A protein surface crowded with arginine and lysine poses an awkward chemical problem. Its charges are comfortable in water, so a binder has to repay the cost of burying them while also accommodating the acidic and nonpolar groups in between. The site considered here, on polynucleotide kinase, is such a surface.

Target sequence: MNRKNLTSAAPVLGVDIGRVIIEGDGPDTNFVGGSEADAMRAPAVPGAIEALTRLCRRFEGRVWLVSKCGSKVQQRTRQWLDRTRFFQTTGIPYGHVRFCRDRKDKAPICAELGIGLFVDDRLDVLQAMSGVVPHRFQFLASEAPEGIVPVRSWVEAEAAILEDALLAIAG

The starting design is an 80-residue minibinder: NVKVKYYFKGDNIIVETEDGKNRIRLPVPPEVRDEVVKLVEKMKEEVESKDLSPREIQDYFDDLYDDIDEVVEKYEKENQ

This is the structural model for those sequences.
């Protein structure tokens, strides 16, 4: 019985929703700035569902969605996750979602949940997590300040997350 | 630098970049429109004065939407 999964270190992954899982607003996509019907047409970020399915398996379900938004965007986000069958597809536990009203509140949530790795497209969020979340990944970035790993896609994010999660187990 | 315009149409405030790449639309009760305009003017000044990437402009618009939504939600809870 080989236990080369991530169980012994019990690493926990946190993932932003906006622009990391759900494609952000643009010429053809209106999740925030459009109607509810427009929001439900927003696609997933390329590769997000597939990568999170594999990551959820490797993390044995220790994956959390953590998102800052107001009440209207929170409702749309929950509806989008339901419509796409996100939790059923990825295997992430249904209750593994936390919303907050201020981006500085993501760090306390990470501390409460024991999140040691976090993916977000906003640098200010990742910098605020310093001292709480040791492994921080800036999504859709080609460069980042010291202490933060830039990743340009979910292909890069998945590889970097697993590398750092394995190092945490070994160390 | 990107230019931002805003106006009211019916009950809604519309805030958009002049290049058409960013837009938000949401209803604002008349009672809080002055407060909402102050939020929009602050964001407009920051965006127009800086050399921002498209991602950074999107972040400003997301933050503005949430800030306006919070003002409106607080008013509605206190008065409805």
């Amino acid at each position: 019985m080989n236990r080369k999964n991530l169980t012994s270190a019990a690493p926990v992954l946190g993932v932003d929703i906006g622009r990391v899982i759900i494609e952000g607003d643009g010429p053809d996509t209106n999740f925030v700035g459009g109607s509810e019907a427009d929001a439900m047409r927003a696609p997933a970020v390329p590769g997000a569902i597939e990568a999170l399915t594999r990551l959820c398996r490797r993390f044995e379900g220790r994956v959390w969605l953590v998102s800052k938004c107001g009440s209207k965007v929170q409702q749309r986000t929950r509806q989008w996750l339901d419509r796409t069958r996100f939790f059923q597809t990825t295997g992430i536990p249904y209750g593994h979602v936390r919303f907050c009203r201020d981006r500085k509140d993501k760090a306390p949530i990470c501390a409460e949940l024991g999140i040691g790795l976090f993916v977000d497209d906003r640098l200010d969020v990742l910098q605020a997590m310093s001292g709480v979340v040791p492994h921080r990944f800036q999504f859709l970035a080609s460069e980042a300040p010291e202490g933060i790993v830039p990743v340009r896609s979910w292909v890069e994010a998945e590889a970097a997350i697993l590398e750092d999660a394995l190092l945490a187990i070994a160390g | 630098n990107v230019k931002v315009k805003y106006y009211f149409k019916g009950d809604n405030i519309i805030v958009e970049t002049e290049d058409g790449k960013n837009r938000i639309r949401l209803p604002v009760p008349p009672e809080v429109r002055d407060e909402v305009v102050k939020l929009v003017e602050k964001m407009k000044e920051e965006v127009e004065s800086k050399d921002l990437s498209p991602r950074e402009i999107q972040d400003y618009f997301d933050d503005l939407y949430d800030d306006i939504d919070e003002v409106v939600e607080k008013y509605e809870k206190e008065n409805q």

All structures, and every verdict on whether an edit strengthens, weakens or maintains binding, come from computation rather than measurement.

The binder starts out touching the target through helix 2, where D59, D62, D63, D66, D69 and E73 form salt bridges and Y65 rests on two target valines. Each variant is made from the best design so far, called the reference, and compared with it.

## Variant 1: D69->T

Putting threonine in place of D69, late in helix 2, decreases predicted affinity. The aspartate forms a salt bridge with target K72 and a hydrogen bond to the backbone of target S71. Threonine, neutral and branched, only grazes K72, and the missing polar contacts probably account for the loss.

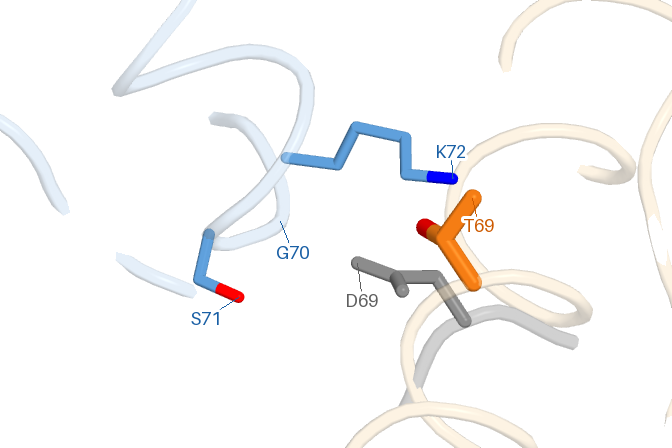
D69->T, with the old side chain in gray, the new one in orange and target G70, S71 and K72 in blue. Throughout, dashed lines are the polar contacts of just the one model drawn; some don't hold up in repeat predictions, and the text doesn't count them.

## Variant 2: D62->E

Lengthening D62 to glutamate, in the middle of the same helix, has a large positive predicted effect. The salt bridge to target R19 survives, and the longer side chain now lies against target V32. That nonpolar contact may outweigh a new closeness to the target's acidic D25. Binder D63 also trades target R122 for K68. This variant becomes the reference.

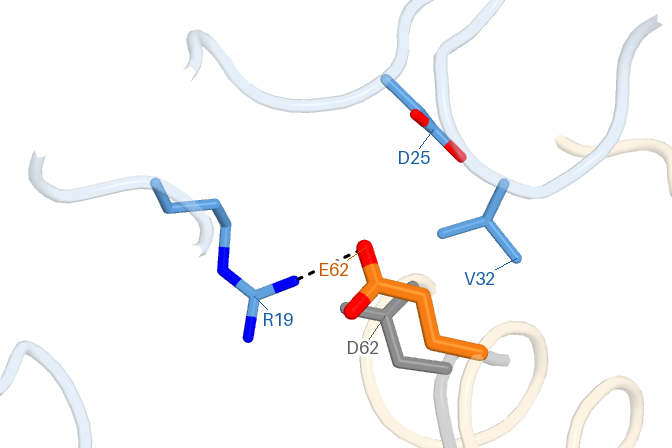
D62->E beside target R19, D25 and V32.

## Variant 3: D66->E

The same lengthening one turn along, D66->E, is far inferior by the score. Glutamate keeps the hydrogen bond to the backbone of target G70 and reaches target V73, but gives up the salt bridge to target K68 and a backbone hydrogen bond to target R101. This spot seems to fit the shorter acid.

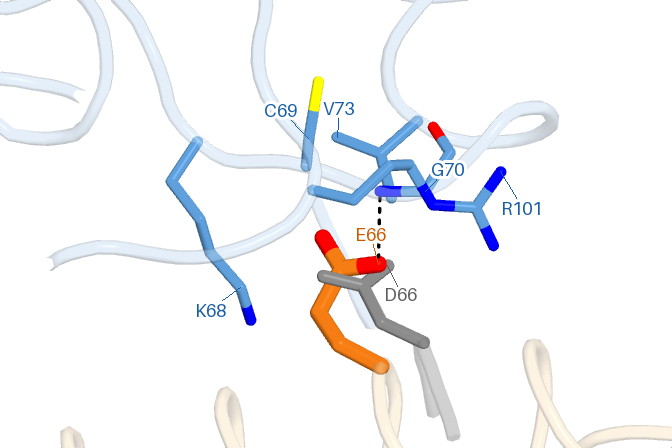
D66->E among target K68, C69, G70, V73 and R101.

## Variant 4: E62->K

With the charge reversal E62->K, predicted affinity increases. Lysine forfeits the salt bridge to target R19, stays against target V32 and donates a hydrogen bond to the backbone of target K68, despite their like charges. That bond and relief from repulsion by target D25 are plausible reasons for the gain. Binder R55 also acquires a hydrogen bond to the backbone of target L140. K62 is carried forward in the new reference.

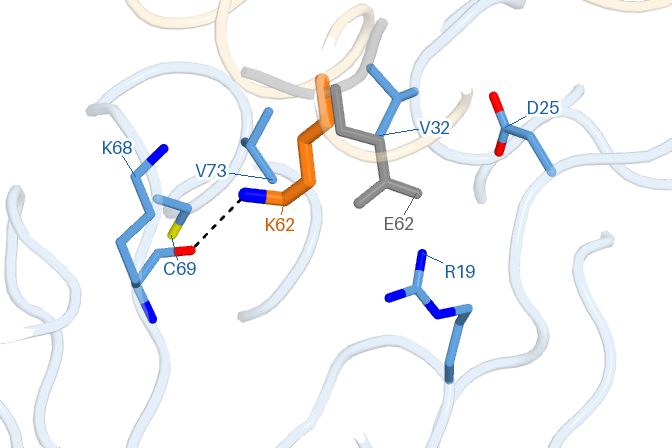
E62->K with target R19, D25, V32 and K68.

## Variant 5: Q58->W

Replacing Q58, early in helix 2, with tryptophan has a negative predicted effect. Glutamine only brushes target R19 and D25, whereas the indole lies against target R19, T29 and V32. Meanwhile binder R55 loses its bond to target L140 and sits near the positive charge of R19, so the added bulk may cost a neighbor more than it earns.

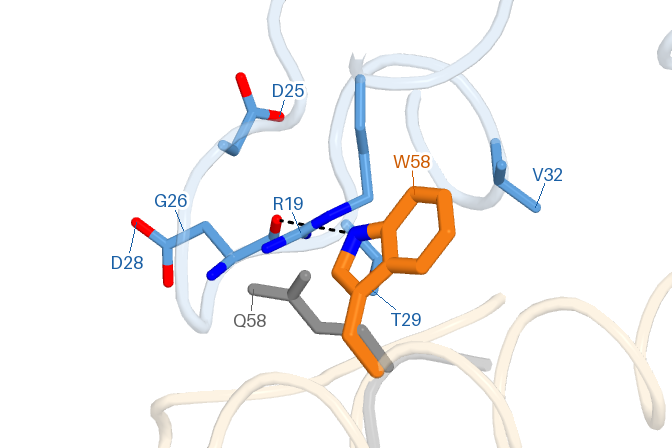
Q58->W near target R19, D25, T29 and V32.

## Variant 6: D67->K

Predicted affinity decreases sharply when D67, on helix 2, becomes lysine. The aspartate pairs with target R101, while lysine finds no lasting partner. Binder D66 loses its backbone hydrogen bond to R101 as well, suggesting that the acid at 67 helps hold this arginine in place.

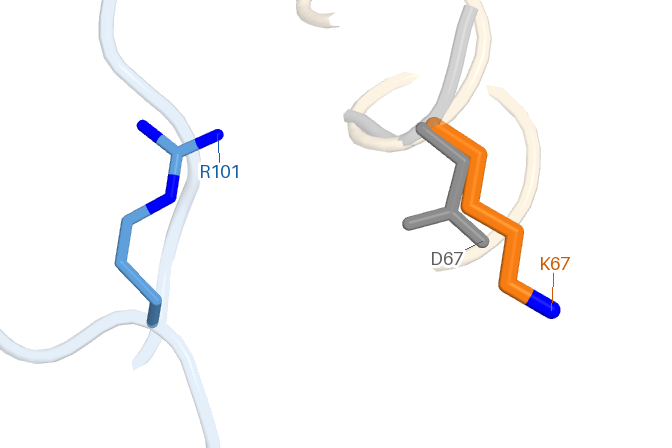
D67->K next to target R101.

## Variant 7: D59->Q

Exchanging an acid on helix 2 for an amide, D59->Q, gives a far inferior design by the score. D59 bridges two target arginines, R19 and R122, and glutamine merely leans on R122. The salt bridges from binder D63 to target R103 and from binder D66 to target K68 also disappear, and new pairings elsewhere apparently cannot compensate.

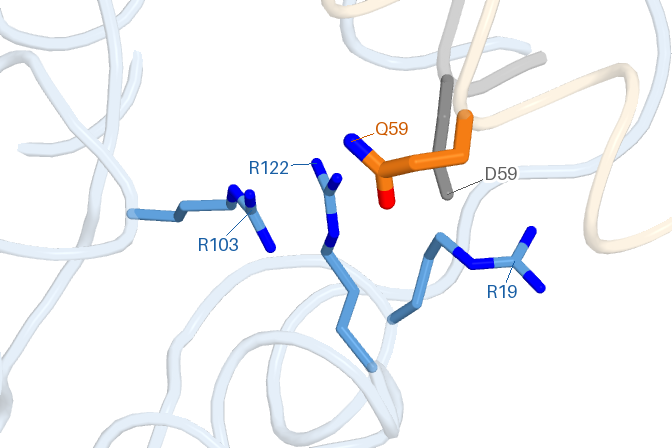
D59->Q with target R19, R103 and R122.

## Variant 8: F61->L

The edit F61->L leaves predicted affinity essentially unchanged. Although the position is on helix 2, neither side chain makes a consistent contact with the target, which may be why a smaller hydrophobic residue is tolerated. The reference keeps F61.

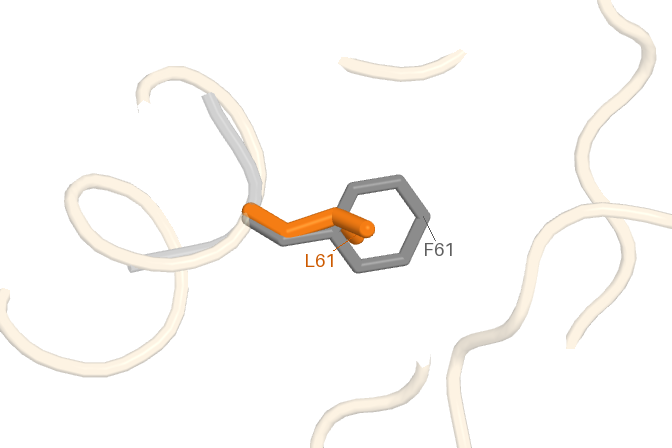
F61->L, with no target residue near enough to draw.

## Variant 9: N22->H

Over on strand 3, N22->H is about level with the reference by the score. Neither asparagine nor histidine engages the target steadily, so the swap has little interface chemistry to alter. N22 stays.

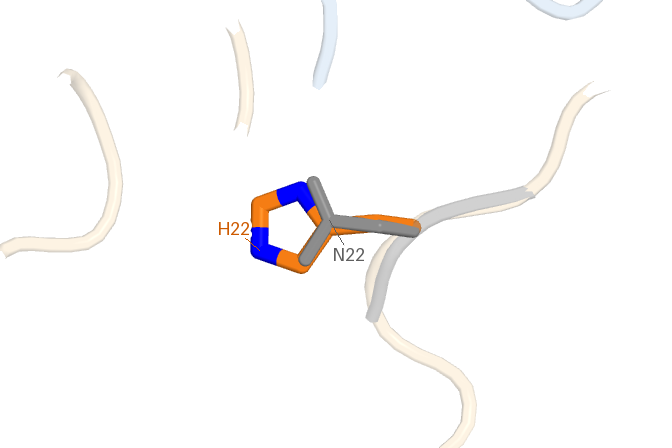
N22->H, with no target residue within drawing range.

## Variant 10: D69->E

Extending D69 to glutamate has a strongly negative predicted effect. Both acids touch target K72 and hydrogen bond to its backbone, so the local contacts do not explain the result. The cost may lie nearby: binder Y65 loses contact with K72, and binder D66 loses its packing against target G70 and its backbone bond to target R101.

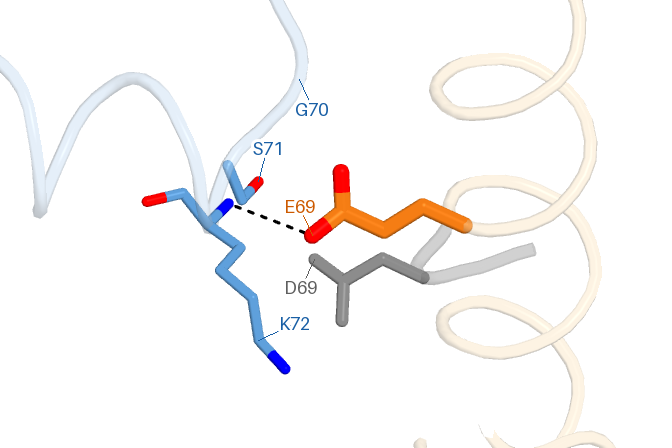
D69->E beside target G70, S71 and K72.

## Variant 11: Q58->K

Introducing a positive charge with Q58->K greatly decreases predicted affinity. Lysine settles against target D25, which glutamine only skims, but forms no salt bridge. Farther along the helix, binder D66 and D67 both lose their bonds to target R101. Those distant losses may matter more than the new contact.

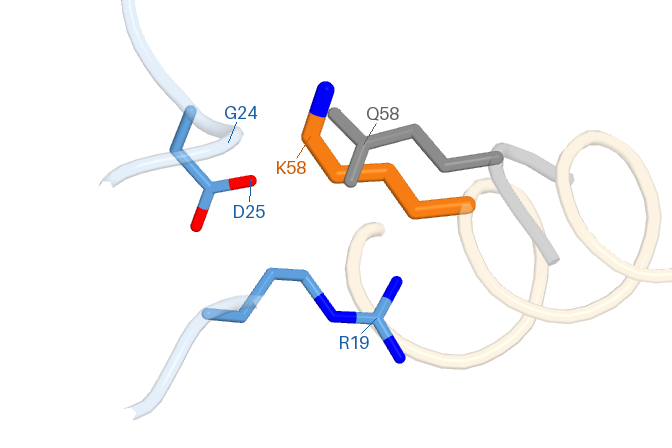
Q58->K near target R19, G24 and D25.

## Variant 12: K62->P

Proline in place of K62 is far inferior by the score. The contact with target V32 and the hydrogen bond to target K68 both vanish, as do the bonds from binder D66 and D67 to target R101. Proline also lacks the backbone NH that a helix relies on, so it may distort the middle of the binding surface.

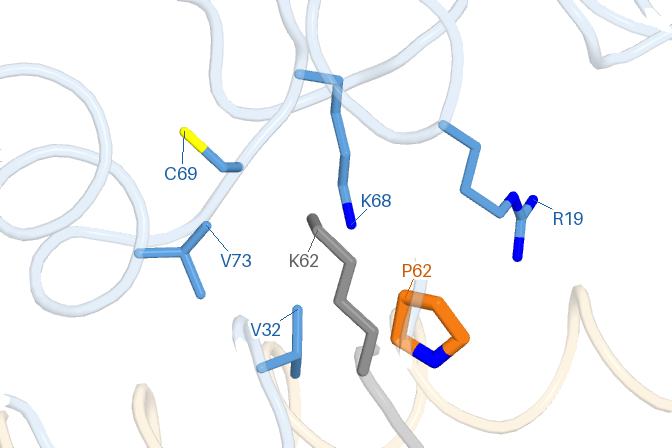
K62->P among target R19, V32, K68, C69 and V73.

## Variant 13: R55->Q

Near the beginning of helix 2, R55->Q decreases predicted affinity. Glutamine still rests against target R19, but the hydrogen bond to the backbone of target L140 is gone. With no other contact changing, arginine's reach to that backbone is the likely advantage.

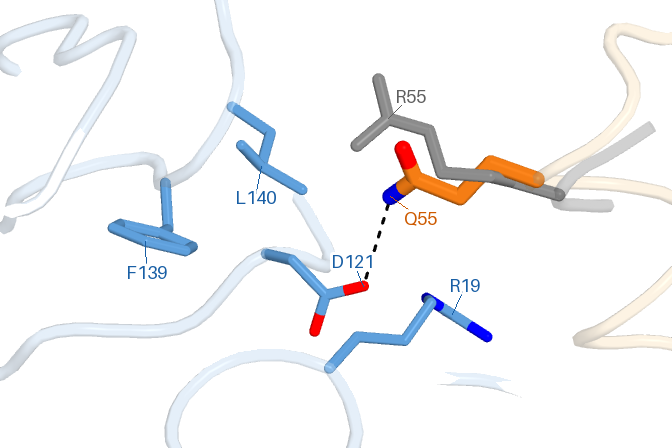
R55->Q with target R19, D121, F139 and L140.

## Variant 14: K62->V

The predicted effect of K62->V is negative. Valine preserves the contact with target V32 but has no side-chain donor for the backbone of target K68. Nonpolar contact thus appears to be only part of what lysine offers, and valine's branched shape is also less suited to a helix.

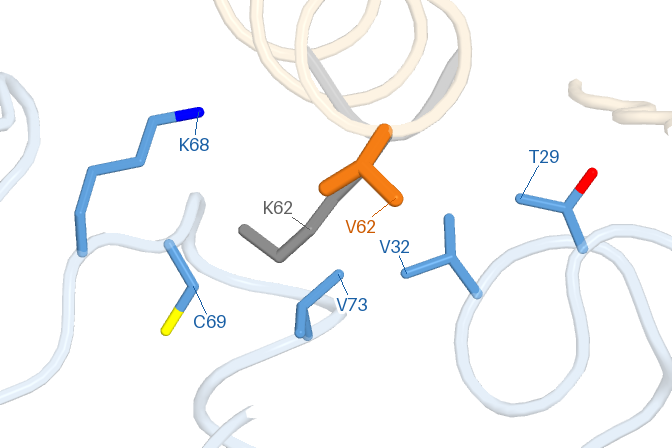
K62->V beside target T29, V32, K68, C69 and V73.

## Variant 15: R55->K

Swapping one base for another, R55->K, brings a large decrease in predicted affinity. Lysine leaves target R19 and L140 for target D121, where it makes a salt bridge and a hydrogen bond to the backbone. These look favorable, and the contacts do not explain so large a drop, although lysine shares glutamine's loss of the L140 bond.

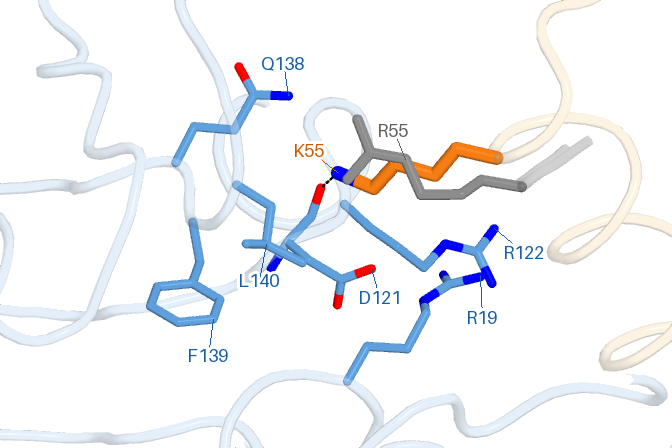
R55->K with target R19, D121, R122, F139 and L140.

## Variant 16: D59->E

Adding a methylene through D59->E has a strongly negative predicted effect. Glutamate keeps the salt bridges to target R19 and R122 and adds one to target R103, but it also approaches the acidic target D121. Repulsion there, or the cost of ordering a more flexible side chain, may outweigh the extra pairing.

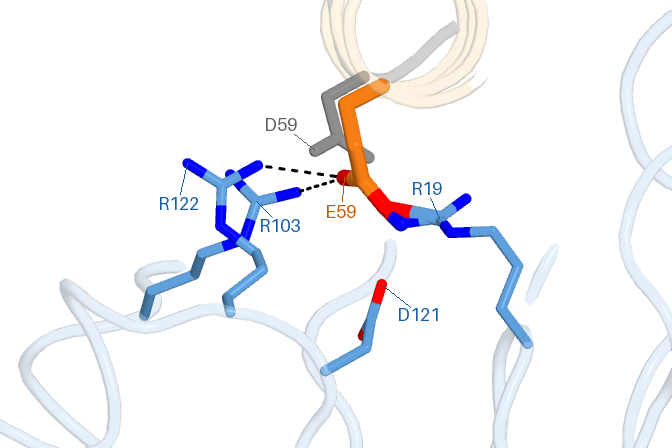
D59->E among target R19, R103, D121 and R122.

## Variant 17: D69->Q

With glutamine replacing D69, the design is inferior by the score. The side chain still touches target K72 but no longer hydrogen bonds to its backbone. Since threonine and glutamate also fall short, the position seems to favor aspartate's combination of charge and short length.

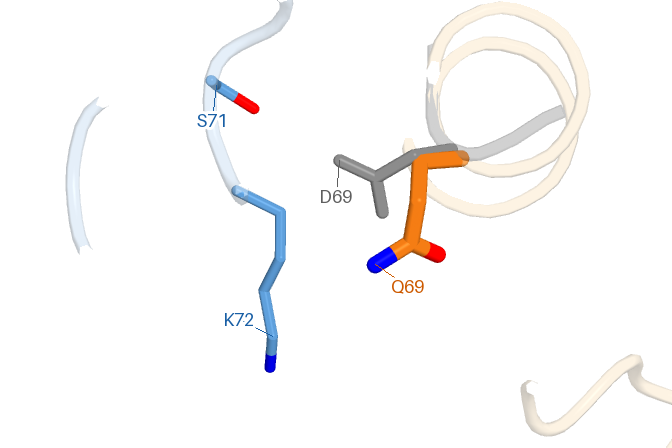
D69->Q next to target S71 and K72.

## Variant 18: Y65->E

Predicted affinity decreases steeply when Y65, at the center of helix 2, becomes glutamate. The tyrosine lies against target V32, K72 and V73, a nonpolar seat that would probably suit a carboxylate poorly. The variant cannot be placed reliably on the target, so its new contacts are unknown.

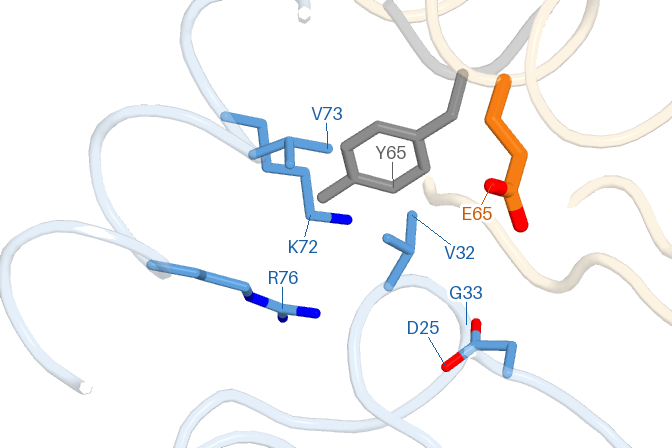
Y65->E with target V32, K72, V73 and R76.

## The resulting design

The best design is variant 4, whose predicted affinity is far above that of the start and whose interface is modelled with confidence. Its only difference from the start is D62->K, reached by way of glutamate.

Final sequence: NVKVKYYFKGDNIIVETEDGKNRIRLPVPPEVRDEVVKLVEKMKEEVESKDLSPREIQDYFKDLYDDIDEVVEKYEKENQ

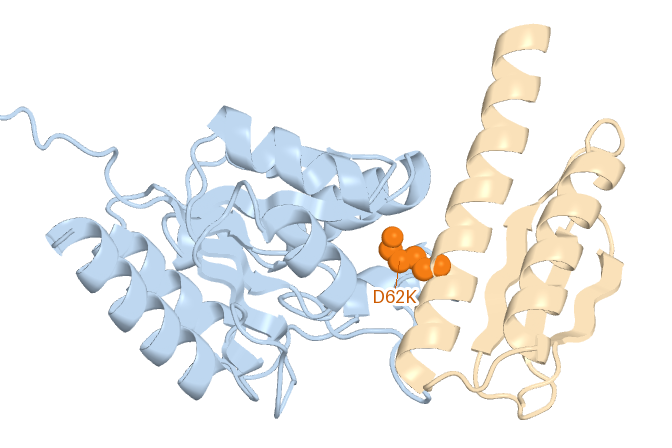
The whole final complex, with the target in pale blue, the binder in pale orange and the changed side chain, binder K62, as orange spheres.

## What this target wants from a binder

The predictions favor a helix that meets the target's basic residues with precisely placed acids. Binder D59 pairs with target R19 and R122, D66 with target K68 and D67 with target R101, while D69 bonds to the backbone of target K72. Aspartate is strongly preferred to glutamate at 59, 66 and 69. Binder D63, E70 and E73 add polar contacts, though no edit tests them.

Three other binder positions call for different chemistry. Position 62 does best with lysine, which can both lie against target V32 and donate a hydrogen bond to the target backbone. Position 55 favors arginine, which reaches target L140. Position 65 favors tyrosine over the target's valines, although glutamate is the only alternative tried.

The predictions argue against neutralizing D59 or D69, reversing the charge of D67, placing proline or valine at 62, and putting tryptophan or lysine at 58. The two edits away from the contact surface make little difference. Even on this positively charged site, an extra acid or salt bridge is no guarantee of higher predicted affinity, and each side chain is best chosen for its reach and its immediate neighbors.